Q: Here are the two sequences, a target and a nanobody that starts as the reference.
Target, an autophagy-related protein from a eukaryote: MARTSFKMEHDLEKRQSESARIRDKYPDRIPVIVEKAGKTDVPEIDKKKYLVPADLTVGQFVYVVRKRIKLSPEKAIFVFVKNTLPPTASLMSAIYEENKDEDGFLYMTYSGENTFGSA
Starting nanobody: EVQLQESGGGLVQAGGSLRLSCAASGRTYFIYIMGWFRQAPGKEREFVAEIRLSGGKTYYADSVKGRFTISRDNAKNTVYLQMNSLKPEDTAVYYCAAIEYFVIDYDYWGQGTQVTVSS

Here is the predicted structure of the unmutated complex.
Amino acid sequence: MARTSFKMEHDLEKRQSESARIRDKYPDRIPVIVEKAGKTDVPEIDKKKYLVPADLTVGQFVYVVRKRIKLSPEKAIFVFVKNTLPPTASLMSAIYEENKDEDGFLYMTYSGENTFGSA
Amino acid sequence: EVQLQESGGGLVQAGGSLRLSCAASGRTYFIYIMGWFRQAPGKEREFVAEIRLSGGKTYYADSVKGRFTISRDNAKNTVYLQMNSLKPEDTAVYYCAAIEYFVIDYDYWGQGTQVTVSS
Repeated sequence: MARTSFKMEHDLEKRQSESARIRDKYPDRIPVIVEKAGKTDVPEIDKKKYLVPADLTVGQFVYVVRKRIKLSPEKAIFVFVKNTLPPTASLMSAIYEENKDEDGFLYMTYSGENTFGSA
Repeated sequence: EVQLQESGGGLVQAGGSLRLSCAASGRTYFIYIMGWFRQAPGKEREFVAEIRLSGGKTYYADSVKGRFTISRDNAKNTVYLQMNSLKPEDTAVYYCAAIEYFVIDYDYWGQGTQVTVSS
């Protein structure tokens, strides 16, 4: 059975309610959903929901994702927002404000391949 | 791989005080937040208080603000819940819980300690 996405598991109203509660309780943190892009040769992540410091850079968060999937240091990982690679020096807060979903979460996908939106 | 052990529960008269302790053991250096929840018979488990282990920021449920204080002793990997001005409606099993860095959900739970407030 293929893994279901966070949006498939939770309706919009519940996702909106959860993100609003998180933002109220942790205003210095960004609620992020991290999921594996389709079929790619990297491990599954053990947790989808993340609470990320607003002043963390994208590059620093990519390192967190690498650790969660236990990826060897020599292997590459690419983390996308809306099928685009965000600049690694960007702050997570900036990425969030520009790209947050209607449900209030920032969605990020990871792949072992550097081709976003590949066909 | 993190174990949480509550202690300090018991029977106390309304208006009294009680101090709960929660000792964390195992791989505790990944723990970001420790908190307390409670569950009365026939009710859903509810949030009581939490403390961020870095910086010591606290957050309380409205029902306990001004009466309960969460604090920590990082030297002993222990958090405390000081409960003052206890009411019969505070009667519940109190659970210690913890969140590891970067995730949102409480994934580590103690077995609970009974607090009973008699009128």
Residues are numbered sequentially along each chain. Where do the two meet?

A: Both the structures and the verdicts here are computed: a structure prediction model's interface score judges each change in binding, and nothing is measured in the lab. In the modelled complex, the nanobody covers a basic, partly greasy patch of the target. Target Lys47, Lys49, Tyr50, Leu51 and Pro53 run along one edge, beside Ile22, Val64 and Arg68 on helices, with Lys25, Tyr26, Asp28 and Arg29 nearby. The binder's CDR3 supplies most of the contacts. Its Glu100, Asp105 and Asp107 pair with Arg68, Lys49 and Lys47, while Phe102, Val103 and Ile104 pack between them. In CDR2, Glu50 pairs with Lys25.

Q: The first design carries four mutations: lysine in place of Arg52, tryptophan in place of Glu100, leucine in place of Ile104 and tyrosine in place of Asp105. What do the old residues do?

A: Arg52, in CDR2, forms a salt bridge with target Asp28 but also lies near Arg29. In CDR3, Glu100 bridges to Arg68, Ile104 packs on Ile22, Lys49, Tyr50 and Leu51, and Asp105 bridges to Lys49, though close to Glu18. The design ranks far worse, and the reference stays. The model offers no trustworthy pose, so there are no new contacts to read. Losing two acids that face basic residues is a likely cost, but four mutations share the result.

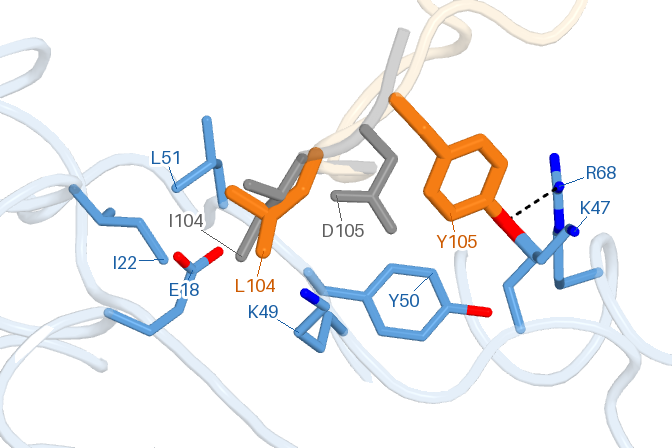
Leucine in place of Ile104 and tyrosine in place of Asp105, old side chains gray and new ones orange, with target residues including Lys49, Tyr50 and Leu51 in blue. These views use one predicted model apiece and draw its polar contacts as dashes; a bond that most other predictions lack is treated as absent in the text.

Q: Now a single mutation in CDR1, leucine in place of Tyr32. What is at stake?

A: Tyr32 packs on target Arg29 and hydrogen-bonds to it. By the score, the leucine design is far inferior, so the reference is unchanged. Leucine cannot make that side-chain hydrogen bond, but without a reliable pose, the loss doesn't establish why the drop is so large.

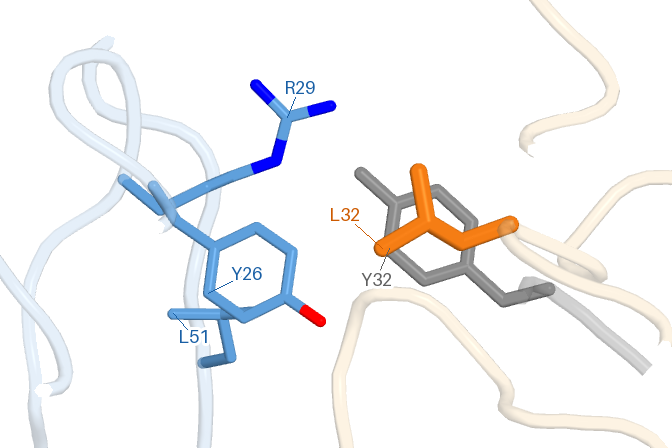
Leucine in place of Tyr32, with target Tyr26, Arg29 and Leu51.

Q: What if tryptophan replaces Tyr32, leucine replaces Glu50 and arginine replaces Tyr59, all together?

A: Tyr32 has the Arg29 contacts just described. Glu50 forms a salt bridge with Lys25 and a hydrogen bond to Tyr26, and Tyr59, also in CDR2, packs on Lys25. The modelled interface deteriorates badly, again without a dependable pose, and the reference holds. The set removes a negative charge beside Lys25 and adds a positive one, which probably hurts, though the share of each mutation is unknown.

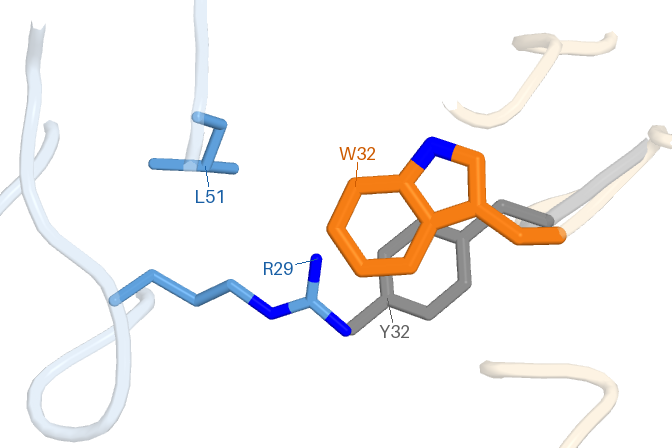
Tryptophan in place of Tyr32, laid onto the earlier design's pose, with target Arg29 and Leu51.

Q: Next, methionine in place of Ile104, alone. What does the isoleucine hold?

A: It sits in the middle of the CDR3 contact, against Ile22, Lys49, Tyr50 and Leu51. With methionine the design ranks far better and becomes the new reference. Met104 keeps all four contacts, adds packing on Pro31 and Phe105, and gains a backbone-to-backbone hydrogen bond with Lys49. Val103 loses its packing on Tyr50. A plausible reason is that methionine's longer, unbranched side chain reaches more of this greasy pocket.

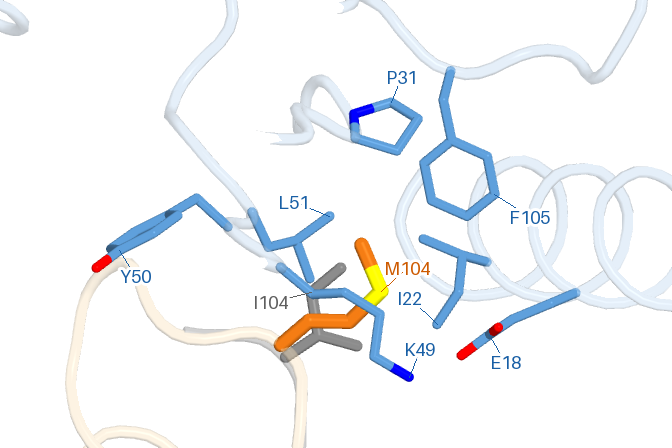
Methionine in place of Ile104, with target residues including Ile22, Pro31, Lys49, Tyr50 and Phe105.

Q: On that new reference, arginine replaces Ile99, near the start of CDR3. Does the isoleucine touch the target?

A: Not steadily. The score barely distinguishes the two designs, so the reference stays. Arg99 comes close to Arg29, a like charge. Meanwhile Tyr101 gains a hydrogen bond from its backbone to Arg29 and packs on Arg29 and Pro53. Perhaps the repulsion offsets those gains.

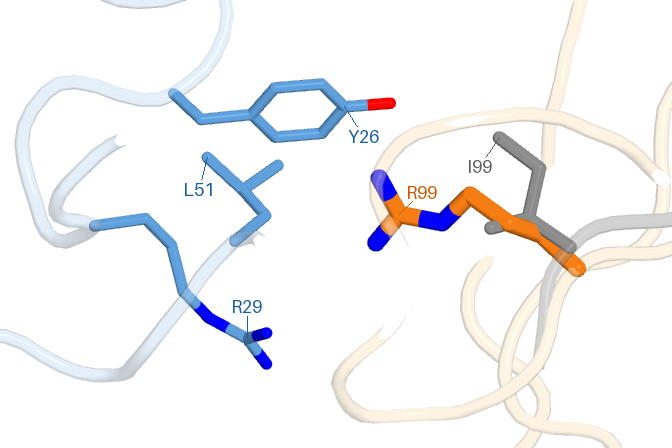
Arginine in place of Ile99, with target Tyr26, Arg29 and Leu51.

Q: Three mutations now: lysine in place of Arg52, glutamine in place of Tyr101 and leucine in place of Val103. What are they replacing?

A: Arg52 has its salt bridge with Asp28, Tyr101 makes only slight contact with Arg29, and Val103 packs on Lys47. This design ranks better and is carried forward as the reference. Lys52 keeps the bridge and still sits near Arg29, while Gln101 has no steady contact. Leu103 packs on Lys47, Tyr50 and Arg68. Leucine's extra bulk may account for that wider contact, but the three mutations aren't separated, so none earns the credit alone.

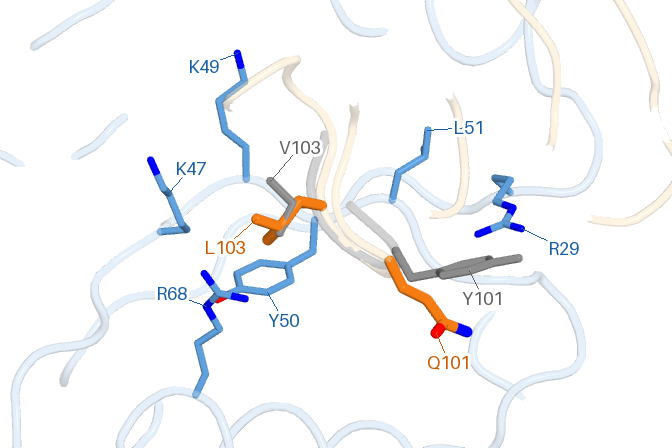
Leucine in place of Val103 and glutamine in place of Tyr101, with target residues including Arg29, Lys47, Tyr50 and Arg68.

Q: How about methionine in place of Tyr59, by itself?

A: Tyr59 lies along Lys25. Swapping it leaves the predicted ranking about level, and the reference is kept. Met59 packs on Lys25 as well, and neighbouring Glu50 now packs on Tyr26. Either side chain seems able to cover the lysine's carbon chain.

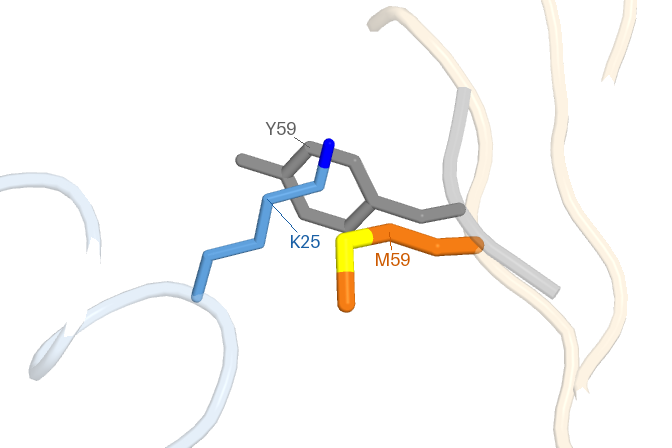
Methionine in place of Tyr59, with target Lys25.

Q: Then a set of four: leucine in place of Tyr32, phenylalanine in place of Tyr59, and threonine in place of both Ile99 and Leu103. What do the originals contribute?

A: Tyr32 packs on Arg29, Tyr59 on Lys25, and Leu103 on Lys47, Tyr50 and Arg68, while Ile99 only grazes Tyr26. The set is far inferior by the score, with no pose worth interpreting, and the reference remains. Threonine is smaller and more polar than leucine, so position 103 may suffer, but the set can't prove it.

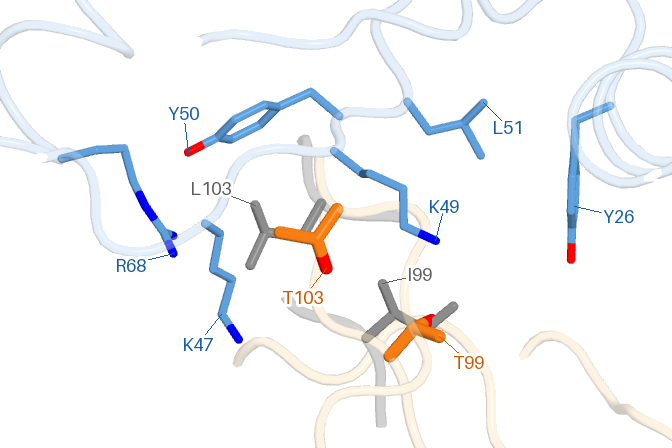
Threonine in place of Leu103 and of Ile99, with target residues including Tyr26, Lys47, Tyr50 and Arg68.

Q: Take leucine in place of Tyr32 alone, on the current reference. What does it replace here?

A: In this background Tyr32 packs on Arg29 without a steady hydrogen bond. The ranking hardly moves, and the reference stays. Leu32 also packs on Arg29, and Lys52 gains packing on Tyr26. The same mutation ranks far worse on the starting design, so its effect depends on the surrounding sequence. Here, plain greasy contact appears to be enough.

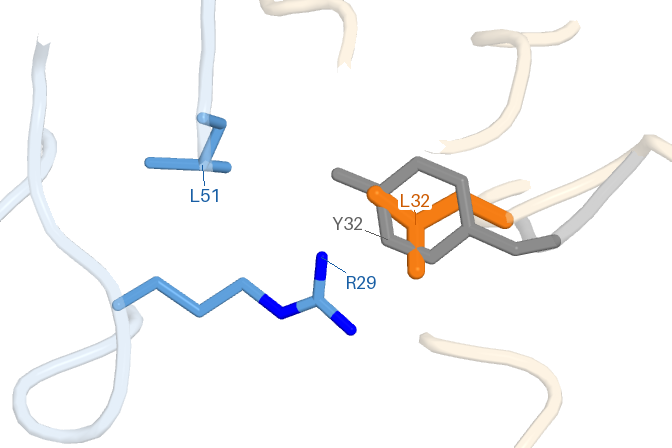
Leucine in place of Tyr32 in the later reference, with target Arg29 and Leu51.

Q: And phenylalanine in place of Tyr106, late in CDR3?

A: Tyr106 has no steady contact with the target. The design scores about the same, leaving the reference in place, and Phe106 makes no steady contact either. The tyrosine's hydroxyl seems dispensable, as the aromatic ring is kept.

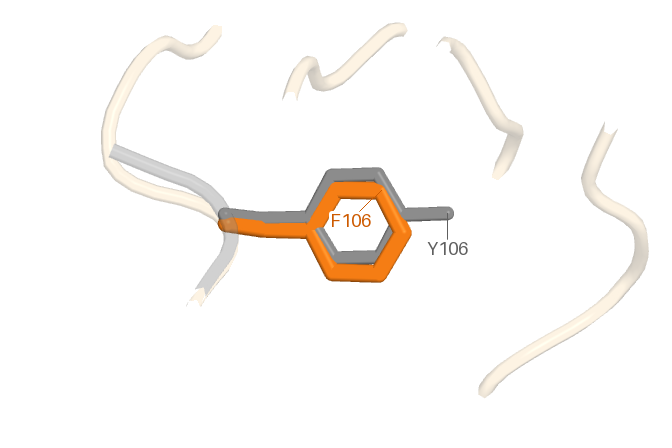
Phenylalanine in place of Tyr106, with no target residue close enough to be drawn.

Q: Consider four together: isoleucine in place of Phe30, methionine in place of Tyr59, arginine in place of Ile99 and phenylalanine in place of Tyr106. Which of the old residues matter at the interface?

A: Tyr59 packs on Lys25 and Ile99 grazes Tyr26; Phe30, in CDR1, and Tyr106 have no steady contact. The modelled interface improves, and this design is the new reference. Met59 packs on both Lys25 and Tyr26, and Arg99 hydrogen-bonds to Tyr26. Framework Phe47 gains packing on Lys25, and Glu50 on Tyr26. Tyr32 and Ile33 lose their packing on Arg29 and Tyr26. The fuller contact around Tyr26 may explain the gain. However, the mutations at 59, 99 and 106 are each about neutral alone in earlier backgrounds, and the one at 30 is never isolated.

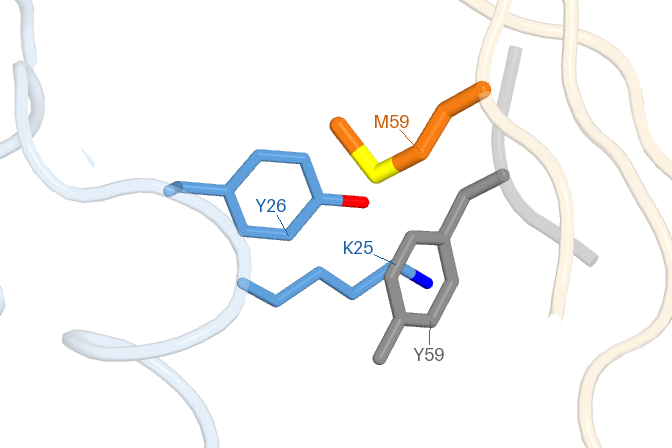
Methionine in place of Tyr59, with target Lys25 and Tyr26.

Q: Back to position 104: glycine in place of Met104. What would go?

A: Met104 packs on Ile22, Pro31, Lys49, Tyr50 and Phe105, and shares a backbone hydrogen bond with Lys49. The glycine design ranks far worse, so the reference stands. The backbone bond survives, but all that packing disappears, as does Arg99's hydrogen bond to Tyr26. Tyr32 packs on Arg29 again, which evidently doesn't compensate. Glycine has no side chain to fill the pocket, the likeliest reason.

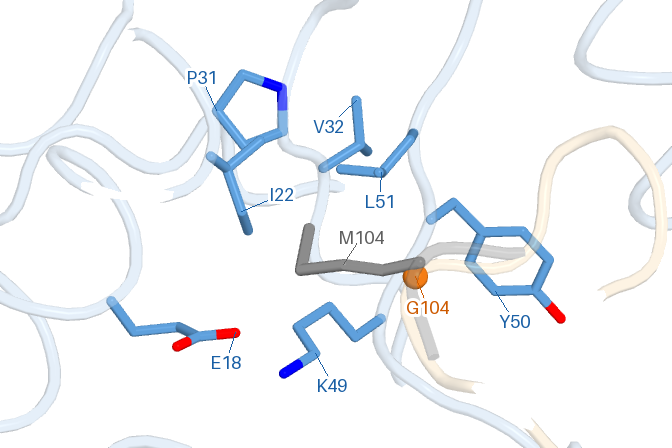
Glycine in place of Met104, with target residues including Ile22, Pro31, Lys49 and Tyr50.

Q: What about arginine in place of Glu50?

A: Glu50 has its salt bridge with Lys25, and it hydrogen-bonds to and packs on Tyr26. Reversing the charge leaves the design far inferior by the score, and the reference is kept. Arg50 makes only a slight contact with Tyr26. Phe47 lets go of Lys25 and Met59 of Tyr26, although Phe102 gains packing on Val52. Repulsion between Arg50 and Lys25 is the probable cause.

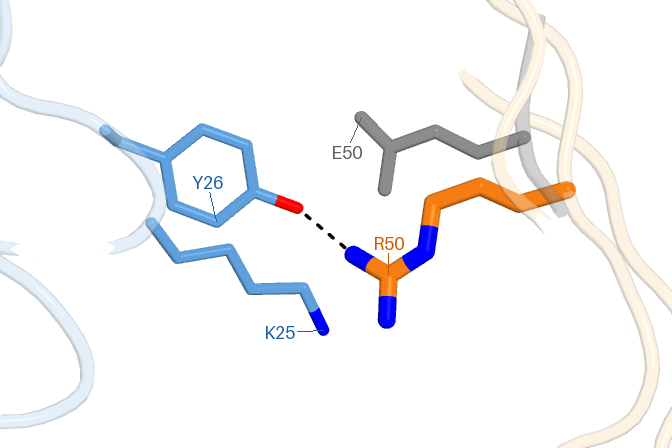
Arginine in place of Glu50, with target Lys25 and Tyr26.

Q: Four more at once: isoleucine in place of Lys52, threonine in place of Gly55, tyrosine in place of Met59 and leucine in place of Phe102. What do these positions do beforehand?

A: Lys52 sits near Arg29, Gly55 touches nothing steadily, and Met59 packs on Lys25 and Tyr26. Phe102 packs on Pro53, Leu56 and Val64, with a backbone hydrogen bond to Leu51. This design ranks worse, and the reference stays. Ile52 and Thr55 find no steady contact, and Tyr59 keeps only Lys25. Leu102 retains the backbone bond but trades Leu56 for Val52. Asp105 adds packing on Lys49, while Phe47 and Glu50 lose theirs on Lys25 and Tyr26. Thinner contact around Tyr26 may contribute, but no single mutation can be blamed.

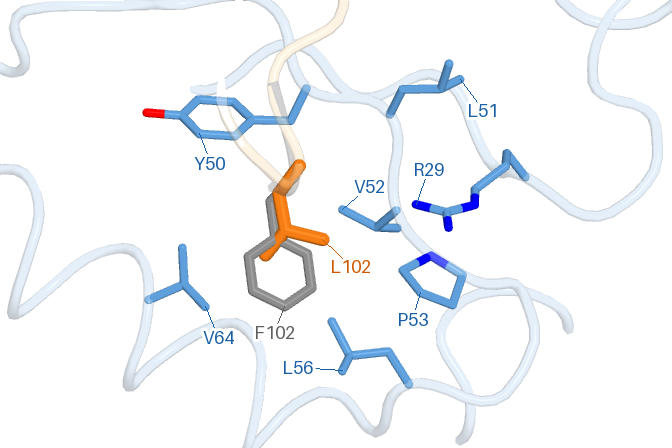
Leucine in place of Phe102, with target residues including Leu51, Val52, Pro53, Leu56 and Val64.

Q: Does leucine in place of Phe106 matter, given that the phenylalanine has no steady target contact?

A: It does, by the prediction: the design ranks worse and the reference is unchanged. Leu106 touches nothing steadily either, and Arg99 even gains packing on Tyr26, so the contacts don't explain the drop. An aromatic ring may support the loop from within the binder, but that is only a guess.

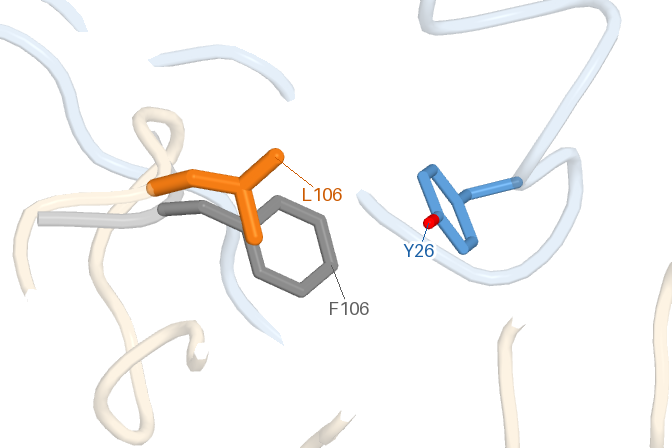
Leucine in place of Phe106, with target Tyr26.

Q: Next come alanine in place of Ile33, aspartate in place of Arg99, leucine in place of Phe102 and glutamate in place of Asp105. What is being replaced?

A: Ile33 has no steady contact in this reference. Arg99 hydrogen-bonds to Tyr26, Phe102 packs on Pro53, Leu56 and Val64, and Asp105 bridges to Lys49 near Glu18. The modelled interface collapses in rank, no pose can be trusted, and the reference holds. Leucine is smaller than phenylalanine, and aspartate reverses arginine's charge; either could hurt, but the combination hides which does.

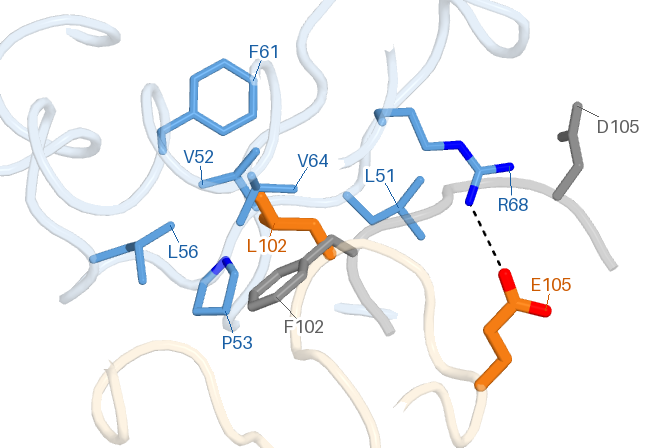
Leucine in place of Phe102 and glutamate in place of Asp105, with target residues including Leu51, Pro53, Leu56, Val64 and Arg68.

Q: And threonine in place of Leu103, glycine in place of Met104, tyrosine in place of Phe106 and lysine in place of Asp107?

A: Leu103 packs on Lys47, Tyr50 and Arg68; Met104 fills its pocket; Phe106 is free of steady contact; Asp107 packs on Lys47 and forms a salt bridge with it. The outcome is a far worse rank with no reliable pose, so the reference stays. Glycine at 104 is already very costly alone. Lysine at 107 would also face Lys47 with a like charge, though its own effect isn't isolated.

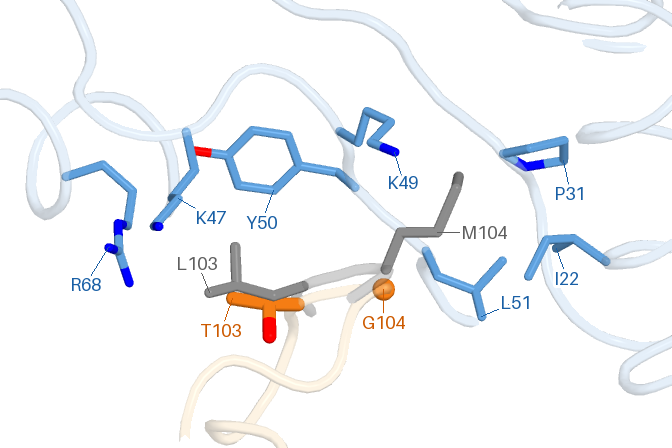
Glycine in place of Met104 and threonine in place of Leu103, laid onto the earlier design's pose, with target residues including Ile22, Lys47, Lys49, Tyr50 and Arg68.

Q: Histidine in place of Leu103, on its own?

A: Leu103 has the three packing contacts just listed. With histidine the design is inferior by the score, and the reference is retained. His103 still packs on Lys47 and Tyr50, but it exchanges packing on Arg68 for a hydrogen bond, and Phe102 adds packing on Val52. The new polar contact apparently doesn't repay the loss of a greasy side chain.

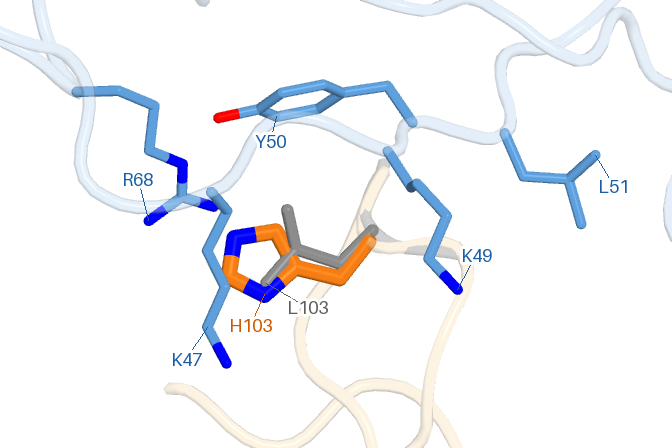
Histidine in place of Leu103, with target residues including Lys47, Tyr50 and Arg68.

Q: Which design is best overall?

A: The one combining isoleucine at 30, methionine at 59, arginine at 99 and phenylalanine at 106 with the earlier lysine at 52, glutamine at 101, leucine at 103 and methionine at 104. It ranks far better than the starting nanobody, and its predicted interface is confident.
Best design: EVQLQESGGGLVQAGGSLRLSCAASGRTYIIYIMGWFRQAPGKEREFVAEIKLSGGKTMYADSVKGRFTISRDNAKNTVYLQMNSLKPEDTAVYYCAAREQFLMDFDYWGQGTQVTVSS

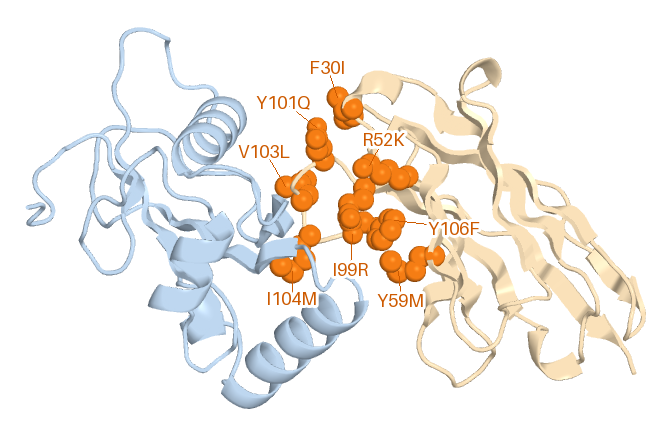
The whole final complex, target pale blue and binder pale orange, with the side chains that differ from the start as orange spheres.

Q: So what does this target want from a binder?

A: The predictions favor a greasy CDR3 centre flanked by acids. Position 104 has the clearest evidence: a long, flexible methionine beats isoleucine, and glycine fails. At 103, leucine is superior to histidine; its advantage over valine is seen only within a group. Phe102 covers Pro53, Leu56 and Val64, and both sets that shorten it to leucine rank lower, though neither isolates it.

For charge, Glu50 opposite Lys25 is well supported, since arginine there is very costly alone. Glu100, Asp105 and Asp107 pair with Arg68, Lys49 and Lys47. Keeping them acidic is sensible, but they change only within groups.

Around Tyr26, Met59 and Arg99 look useful together, not proven separately. Position 32 tolerates leucine in one background and not in another. Position 106 favors an aromatic residue over leucine, despite making no steady target contact. Above all, the predictions advise against emptying the 104 pocket or placing positive charge against the target's lysines.